The target was a PPE family protein from Mycobacterium tuberculosis, represented here by a sequence that may cover only one domain. The site considered was a helical surface bearing a mixture of charged, polar and nonpolar side chains.

Target sequence: MHPMIPAEYISNIIYEGPGADSLFFAAEQLRLMYNSANMTAKSLTDRLGELQENWKGSSSDLMADAAGRYLDWLTKHSRQILETAYVIDFLAYVLSFITNLRYRRTTR

The binder was a nanobody (VHH) of 126 residues, with three variable loops, CDR1, CDR2 and CDR3.

Starting sequence: QVQLQESGGGLVQAGGSLRLSCAASGNSFFLRGMGWYRQAPGKERELVASINRRGSTNYADSVKGRFTISRDNAKNTVYLQMNSLKPEDTAVYYCAASFSGSASSGYLDEDSVAYWGQGTQVTVSS

Structure prediction before any mutation:
């Protein structure tokens, strides 16, 4: 039994679907999230340092250790977001290349 | 705001040793991963050694066994002991401070660096 999807329909999905432009946009949004998370981590670290200028002792040390674990978590996951953006950019590039090859063949 | 002041660079013969120091101003030193980067002329800046807030370390393969990073939280200072120096180690060495202790494996990603020192020249003559 042959597929019922005609080649014209498959070409239209590749050419007119959400396509590479949607993927490039998604990757850019992920990069913005990465940058925002890093700025938050920088700000929090600086403000914790300011807080501890006048707050010493075991409760300050416990707070700093807990904040450090949160900052480590935040920066690890922010790095993973950036890595995902790179993968999505690569996929968008491949799809754009496939679309360009399809277009060139049909305009002969 | 953090300021980083490097010292200890200079000229040394191959096989010699140098100890770099980086004094950090500010009060958040113990929350931060710290590291040393280097940049030789015409090359990209590379991580040499890093140490997280808990003391875990990471080294570039090219310096393992020769260089030792350490930190003194009481003095807000990070050190790089460089032994068995080679001409290939010639570069400007930069102290780097992360915006967190984010190098949980000891590795310090350049994108996590919030503050850089001005750099100190290390020159290893053959």
């Amino acid at each position: 039994m042959h597929p019922m999807i005609p080649a014209e329909y498959i070409s239209n999905i590749i050419y007119e679907g959400p396509g590479a432009d949607s993927l490039f946009f998604a990757a850019e949004q992920l990069r913005l999230m990465y940058n925002s998370a890093n700025m938050t981590a920088k700000s929090l670290t600086d403000r914790l340092g300011e807080l501890q200028e006048n707050w010493k002792g075991s409760s300050s040390d416990l707070m700093a250790d807990a904040a450090g674990r949160y900052l480590d978590w935040l920066t690890k996951h922010s790095r993973q977001i950036l890595e995902t953006a790179y993968v999505i950019d690569f996929l968008a590039y491949v799809l754009s290349f496939i679309t360009n090859l399809r277009y060139r063949r049909t305009t002969r | 705001q953090v300021q980083l002041q490097e010292s200890g660079g200079g000229l040394v013969q191959a096989g010699g040793s140098l100890r770099l120091s980086c004094a950090a101003s500010g009060n958040s030193f113990f929350l931060r991963g710290m590291g040393w980067y280097r940049q030789a002329p015409g090359k990209e800046r590379e991580l040499v050694a890093s140490i997280n807030r808990r003391g875990s370390t990471n080294y570039a393969d090219s310096v393992k066994g020769r260089f030792t990073i350490s930190r003194d939280n009481a003095k807000n200072t990070v050190y790089l002991q460089m032994n068995s120096l080679k001409p290939e180690d010639t570069a400007v060495y930069y102290c780097a401070a992360s915006f967190s202790g984010s190098a949980s494996s000891g590795y310090l990603d350049e994108d996590s660096v919030a503050y850089w020192g001005q750099g100190t020249q290390v020159t290893v003559s053959s």

All structures and changes in binding described here were computed, not measured. Residues are numbered sequentially along each chain, without an antibody numbering scheme. Each round mutated the binder, working from the best design so far.

## Round 1: Ser28 to Trp

In CDR1, the small, polar Ser28 was changed to a bulky Trp. The starting design could not be placed reliably on the target, so the contacts of its residues were unknown. The mutation was expected to weaken binding and was dropped. The variant's placement was also uncertain, leaving no structural explanation.

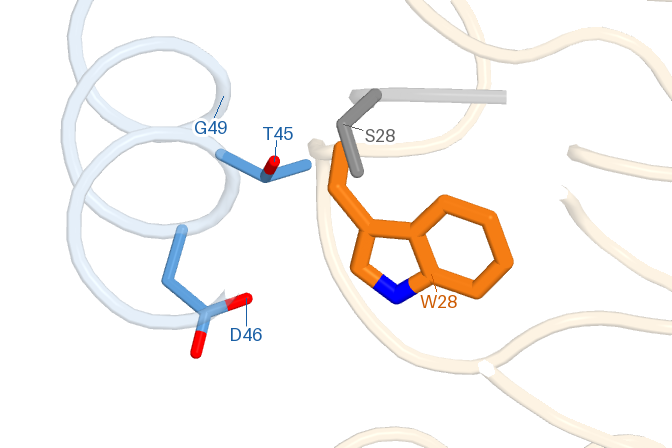
Ser28 to Trp, with the old side chain in gray, the new one in orange, and target residues Thr45, Asp46 and Gly49 in blue. Each close-up shows one of several predicted models, with close polar atoms joined by dashes; a bond that most other predictions lack is treated as absent in the text.

## Round 2: Arg32 to Leu

Arg32 to Leu exchanged a positive charge in CDR1 for a hydrophobic side chain. Once it was in place, the nanobody was predicted to bind about as before. Leu32 formed no consistent contact with the target, which may be why it added nothing, and Arg was retained.

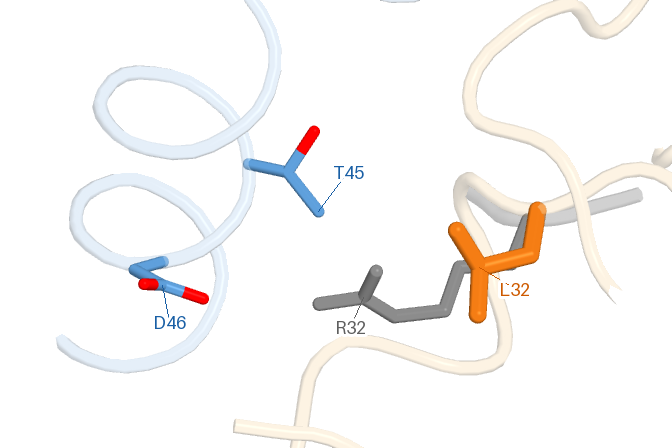
Arg32 to Leu, shown with target residues Thr45 and Asp46.

## Round 3: Arg32 to Gly

Arg32 to Gly removed the same side chain altogether. Were this mutation adopted, the prediction ran, the target would be held about equally tightly. No dependable pose emerged, and the mutation was not kept. Together, the two substitutions suggested that the starting design drew little from Arg32.

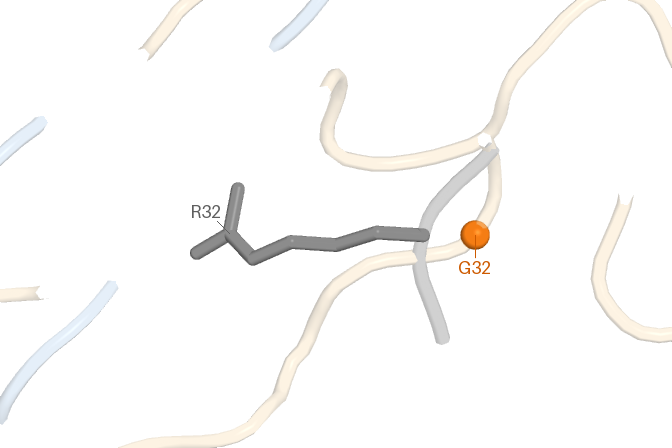
Arg32 to Gly, with the old binder laid onto the new pose and no target residue near enough to draw.

## Round 4: Gly101 to Gln

Gly101 to Gln added a polar side chain at a CDR3 position that had none. Its predicted effect was to weaken binding, so Gly stayed. The contacts were unresolved, although glycine permits backbone turns that other residues resist, and the loop may have needed that freedom.

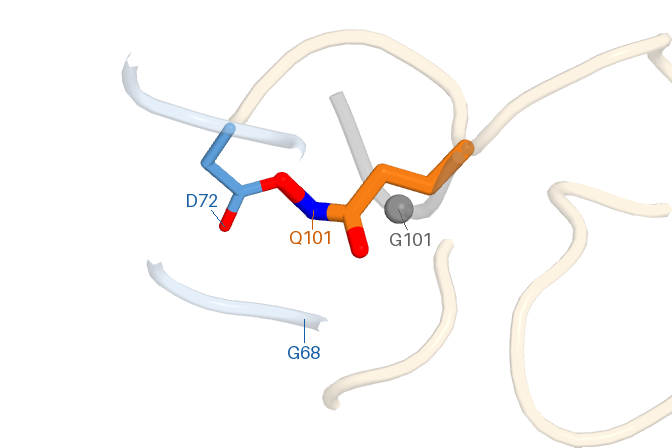
Gly101 to Gln, shown with target residues Gly68 and Asp72.

## Round 5: Tyr115 to Arg

At the end of CDR3, the aromatic Tyr115 was changed to a positively charged Arg. The model suggested that this left affinity lower than before, and it was discarded. Without a settled pose, loss of the ring could not be distinguished from gain of the charge as the cause.

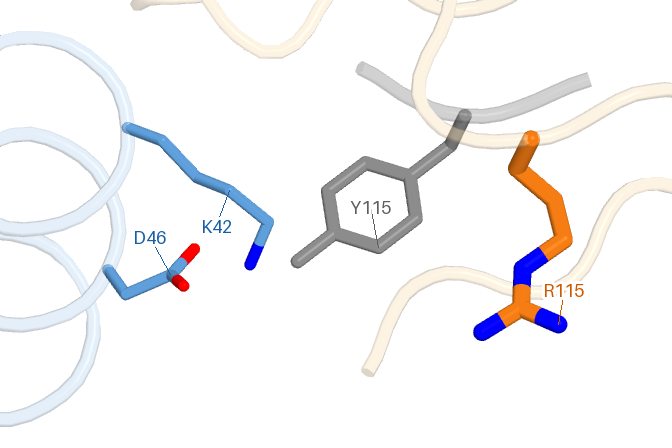
Tyr115 to Arg, shown with target residues Lys42 and Asp46.

## Round 6: Arg54 to Leu

Arg54 to Leu removed a positive charge from CDR2. The sequence containing it was predicted to bind with roughly unchanged tightness and was not carried forward. Its position on the target remained undefined.

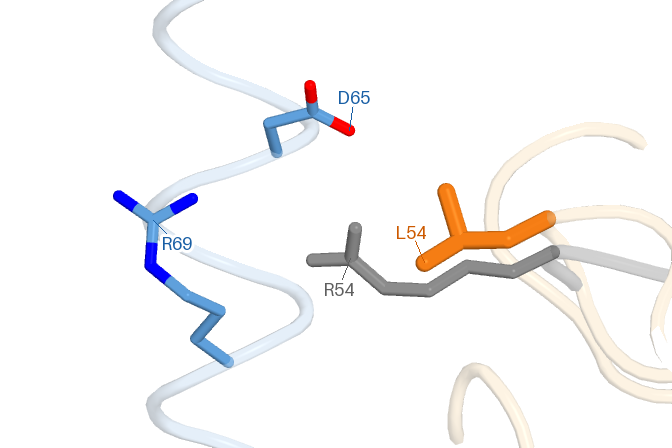
Arg54 to Leu, shown with target residues Asp65 and Arg69.

## Round 7: Positions 99, 101 and 115

Three CDR3 mutations were combined: Phe99 to Tyr, Gly101 to Leu and Tyr115 to His. The set was expected to weaken binding and was dropped. No contacts could be assigned. Changes at positions 101 and 115 had already fared poorly, but none of these particular mutations could be singled out.

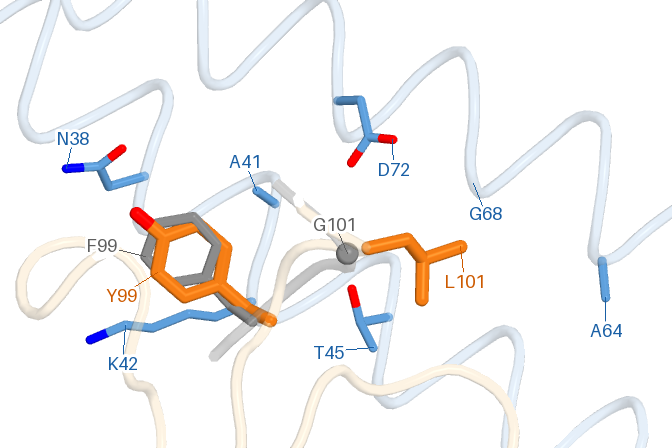
Phe99 to Tyr and Gly101 to Leu, shown with target residues including Asn38, Lys42, Gly68 and Asp72.

## Round 8: Positions 32, 102 and 114

Arg32 to Gly returned alongside two CDR3 mutations, Ser102 to His and Ala114 to Gly. With all three installed, the nanobody was modelled as binding much as before. There was again no trustworthy pose to interpret, and the starting sequence remained the best design so far.

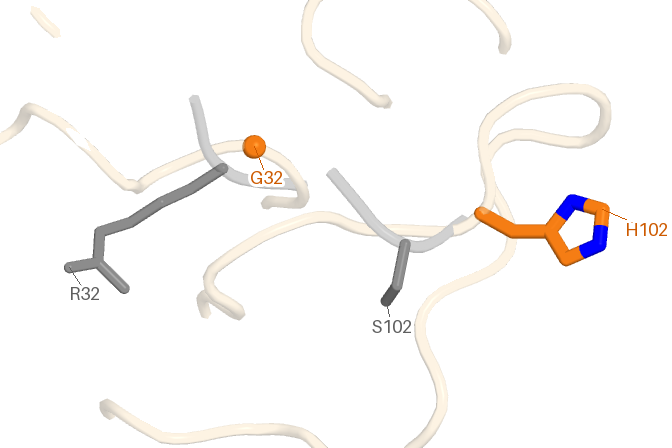
Ser102 to His and Arg32 to Gly, with the old binder laid onto the new pose and no target residue within drawing range.

## Round 9: Asp109 to Trp

In CDR3, the acidic Asp109, whose contacts were unknown, was changed to Trp. Should this mutation be adopted, the model indicated, the target would be held more tightly. The variant became the best design so far.

The binder now had an interpretable pose, in which Trp109 lay against the target's Arg79. An indole ring offers a broad surface to both the aliphatic stem and the flat, charged tip of arginine, which probably suited this spot better than a short, strongly hydrated carboxylate.

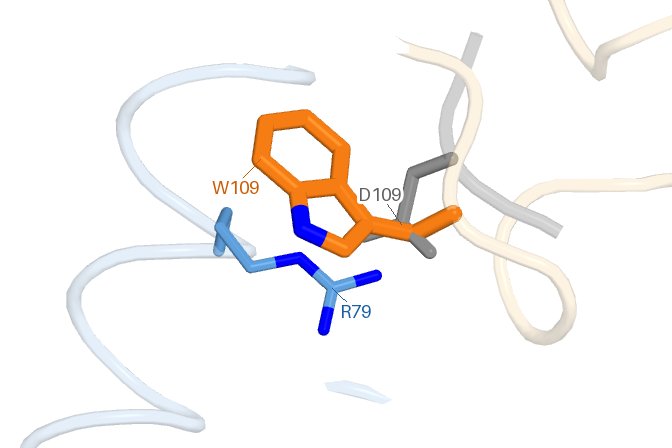
Asp109 to Trp, shown with target residue Arg79.

## Round 10: Tyr115 to Trp

Tyr115, which in this pose hydrogen-bonded to the target's Lys42 and Asp46 and rested against Lys42, was changed to Trp. What this did to predicted binding was weaken it, and Tyr was kept. The pose became uncertain again. Trp is aromatic but larger and lacks the hydroxyl, so the position plausibly needed tyrosine's particular reach and hydrogen bonding, which Arg and His would not reproduce either.

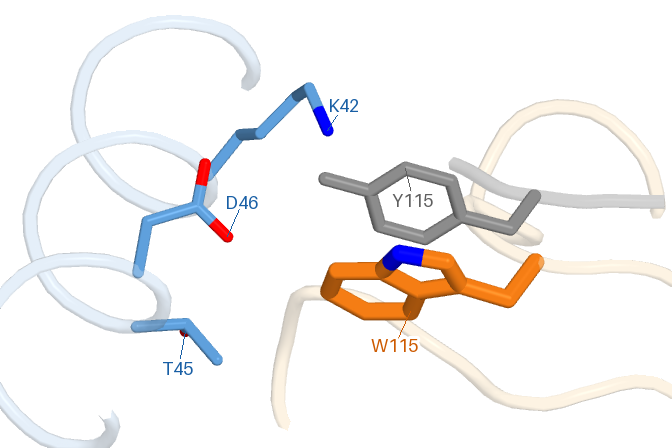
Tyr115 to Trp, shown with target residues Lys42, Thr45 and Asp46.

## Round 11: Phe99 to Tyr

Phe99 to Tyr was next tried alone. The Phe sat against the target's Asn38 and Lys42, and its backbone hydrogen-bonded to Thr45. The model suggested that affinity stayed about where it was, so Phe remained.

Tyr99 preserved those contacts and also reached the target's Ala41, while the binder's Ser112 lost a hydrogen bond to the target's Arg79. The two changes may have offset each other, or both may have mattered little.

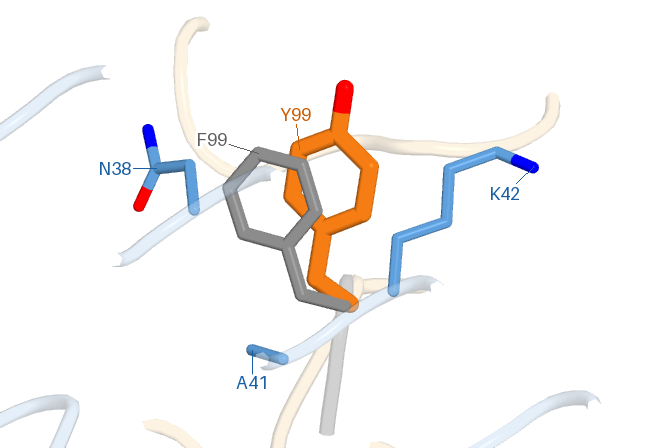
Phe99 to Tyr, shown with target residues Asn38, Ala41 and Lys42.

## Round 12: Gly101 to Phe

Gly101, which only grazed the target's Leu71, Asp72 and Thr75, was changed to Phe. The resulting sequence was predicted to bind more loosely and was set aside. It could no longer be positioned with confidence. As with Gln, and the combination containing Leu, a side chain here may have crowded the helix or distorted the loop.

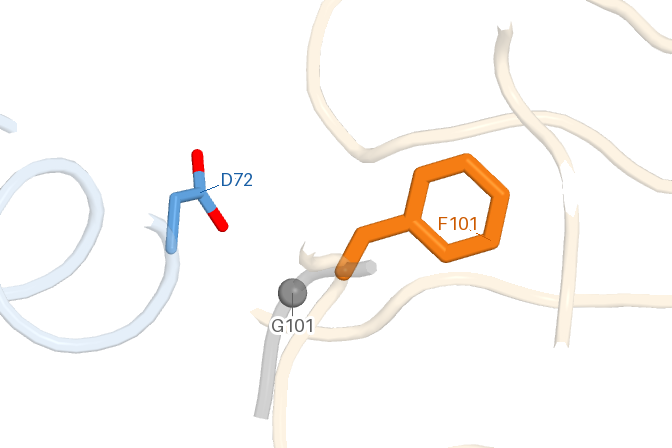
Gly101 to Phe, shown with target residue Asp72.

## Round 13: Asp111 to Asn

Asp111 in CDR3, which hydrogen-bonded to the target's Tyr34 and formed a salt bridge with its Arg79, was changed to Asn. This mutation was expected to weaken binding greatly and was rejected. The variant had no reliable pose. Because Asn is nearly the size of Asp but neutral, loss of the charge pairing was the likely cause.

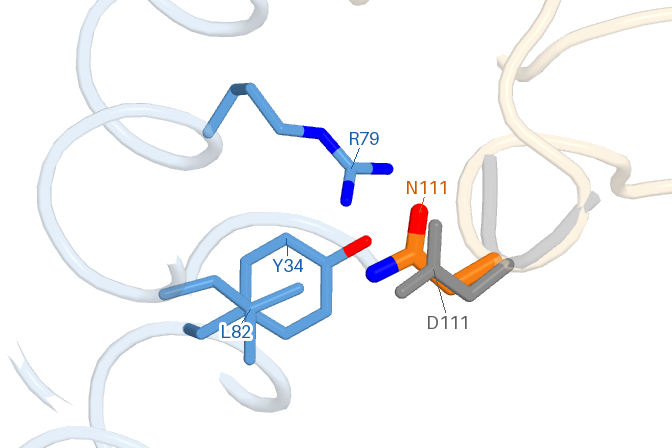
Asp111 to Asn, with the variant laid onto the earlier design's pose beside target residues Tyr34, Arg79 and Leu82.

## Round 14: Positions 28, 30 and 100

This round combined Ser28 to Asn and Phe30 to Gly in CDR1 with Ser100 to Asn in CDR3. On the target, Ser28 had touched Thr45, Phe30 had leaned on Gln52 and Ala64, and Ser100 had contacted Leu71 and hydrogen-bonded to Thr75. Once all three were made, the nanobody was predicted to bind more tightly, and it became the best design so far.

Asn28 hydrogen-bonded to the target backbone at Thr45 and nestled against Thr45 and Gly49. Gly30 made no persistent contact, while Asn100 kept the hydrogen bond to Thr75 and lay against that residue instead of Leu71. A helical glycine such as Gly49 leaves nearby backbone accessible, which may have suited the Asn28 amide, but the gain could be credited only to the set.

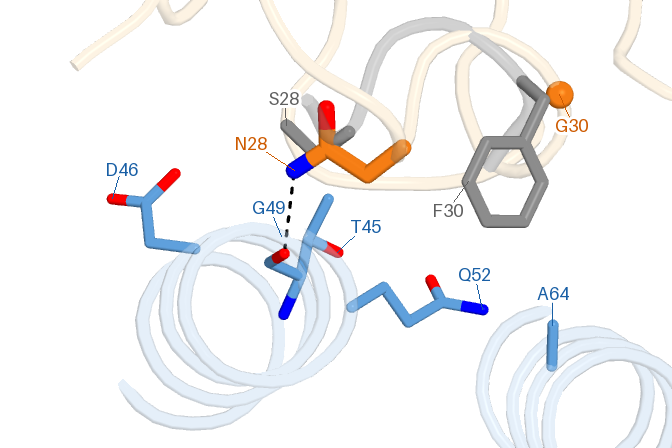
Ser28 to Asn and Phe30 to Gly, shown with target residues Thr45, Asp46, Gly49, Gln52 and Ala64.

## Round 15: Ser102 to Ala

Ser102 to Ala removed a hydroxyl from a CDR3 residue that just brushed the target's Thr75. If it were adopted, the target would be held more tightly according to the prediction, and so it was carried forward.

Ala102 touched Thr75 no more than marginally. Elsewhere, the binder's Asn28 gained contact with the target's Leu48, and its Asn100 lost the hydrogen bond to Thr75. These contacts did not clearly explain the gain, though the loops may have settled differently.

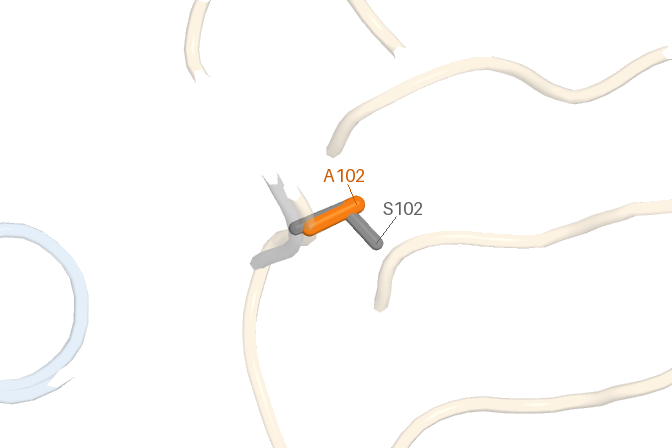
Ser102 to Ala, with no target residue close enough to be drawn.

## Round 16: Ala102 to Met

Ala102, with its faint contact to the target's Thr75, was changed to the longer Met. The computed effect was to weaken binding sharply, and Ala stayed.

Met102 only skimmed the target's Asp72 and Thr75. The binder's Trp109 lost the contact it had by then with Thr75, although Asn100 regained its hydrogen bond and Asp111 pressed against the target's Tyr34. The extra bulk may have shifted CDR3 at a cost that those gains did not repay.

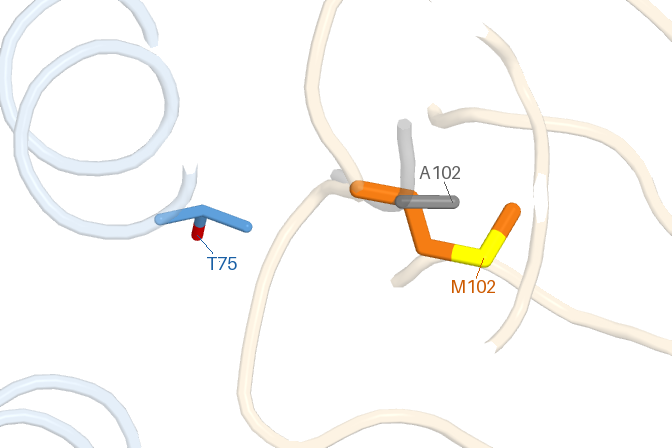
Ala102 to Met, shown with target residue Thr75.

## Round 17: Asp111 to His

Asp111, still engaged with the target's Tyr34 and Arg79, was changed to His. The model suggested that this left affinity far lower than before, and Asp was retained. The pose again became unreliable. His and Asn differ in shape but both lack a negative charge, strengthening the inference that the carboxylate mattered.

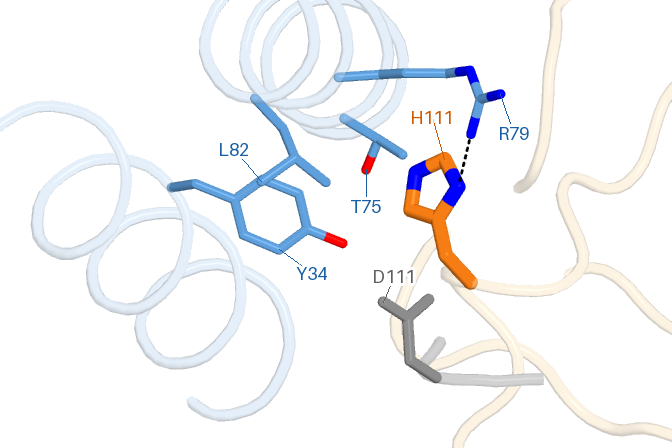
Asp111 to His, shown with target residues Tyr34, Thr75, Arg79 and Leu82.

## The resulting design

The best design overall came from round 15 and carried Ser28 to Asn, Phe30 to Gly, Ser100 to Asn, Ser102 to Ala and Asp109 to Trp. It was predicted to bind far better than the starting design, with moderate confidence in the modelled interface.

Final sequence: QVQLQESGGGLVQAGGSLRLSCAASGNNFGLRGMGWYRQAPGKERELVASINRRGSTNYADSVKGRFTISRDNAKNTVYLQMNSLKPEDTAVYYCAASFNGAASSGYLWEDSVAYWGQGTQVTVSS

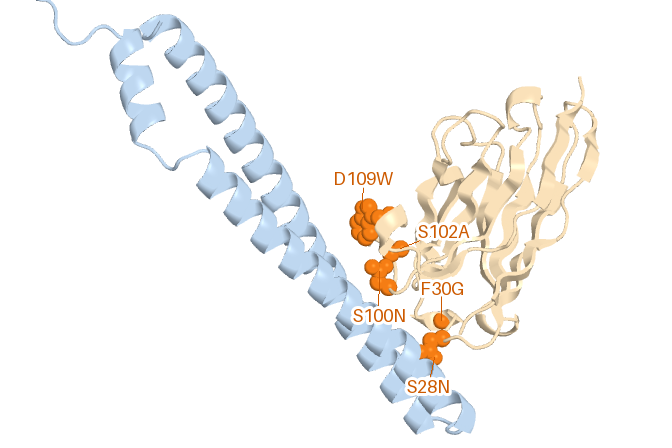
The final complex, with the target in pale blue, the binder in pale orange and side chains that differ from the start as orange spheres.

The predictions most clearly favored two binder side chains at the target's Arg79: a broad aromatic at position 109, which also covered Thr75, and a carboxylate at 111, which also hydrogen-bonded to Tyr34. They preferred Tyr at 115, hydrogen-bonded to the target's Asp46, and accepted Phe or Tyr at 99, whose ring finally lay across the target's Asn38, Ala41 and Lys42. Asn28, Gly30 and Asn100 were supported only as a group.

Binder arginines met the target's acidic residues, Arg32 pairing with Asp46, and Arg53 and Arg54 with Asp72. Their importance was less certain, since Arg53 was never mutated and the other two were replaced, with little effect, only in the starting design.

The predictions argued against neutralizing Asp111, replacing Tyr115 or adding bulk where CDR3 passed the target's Asp72 and Thr75. There they favored the smallest residues, Gly at 101 and Ala at 102.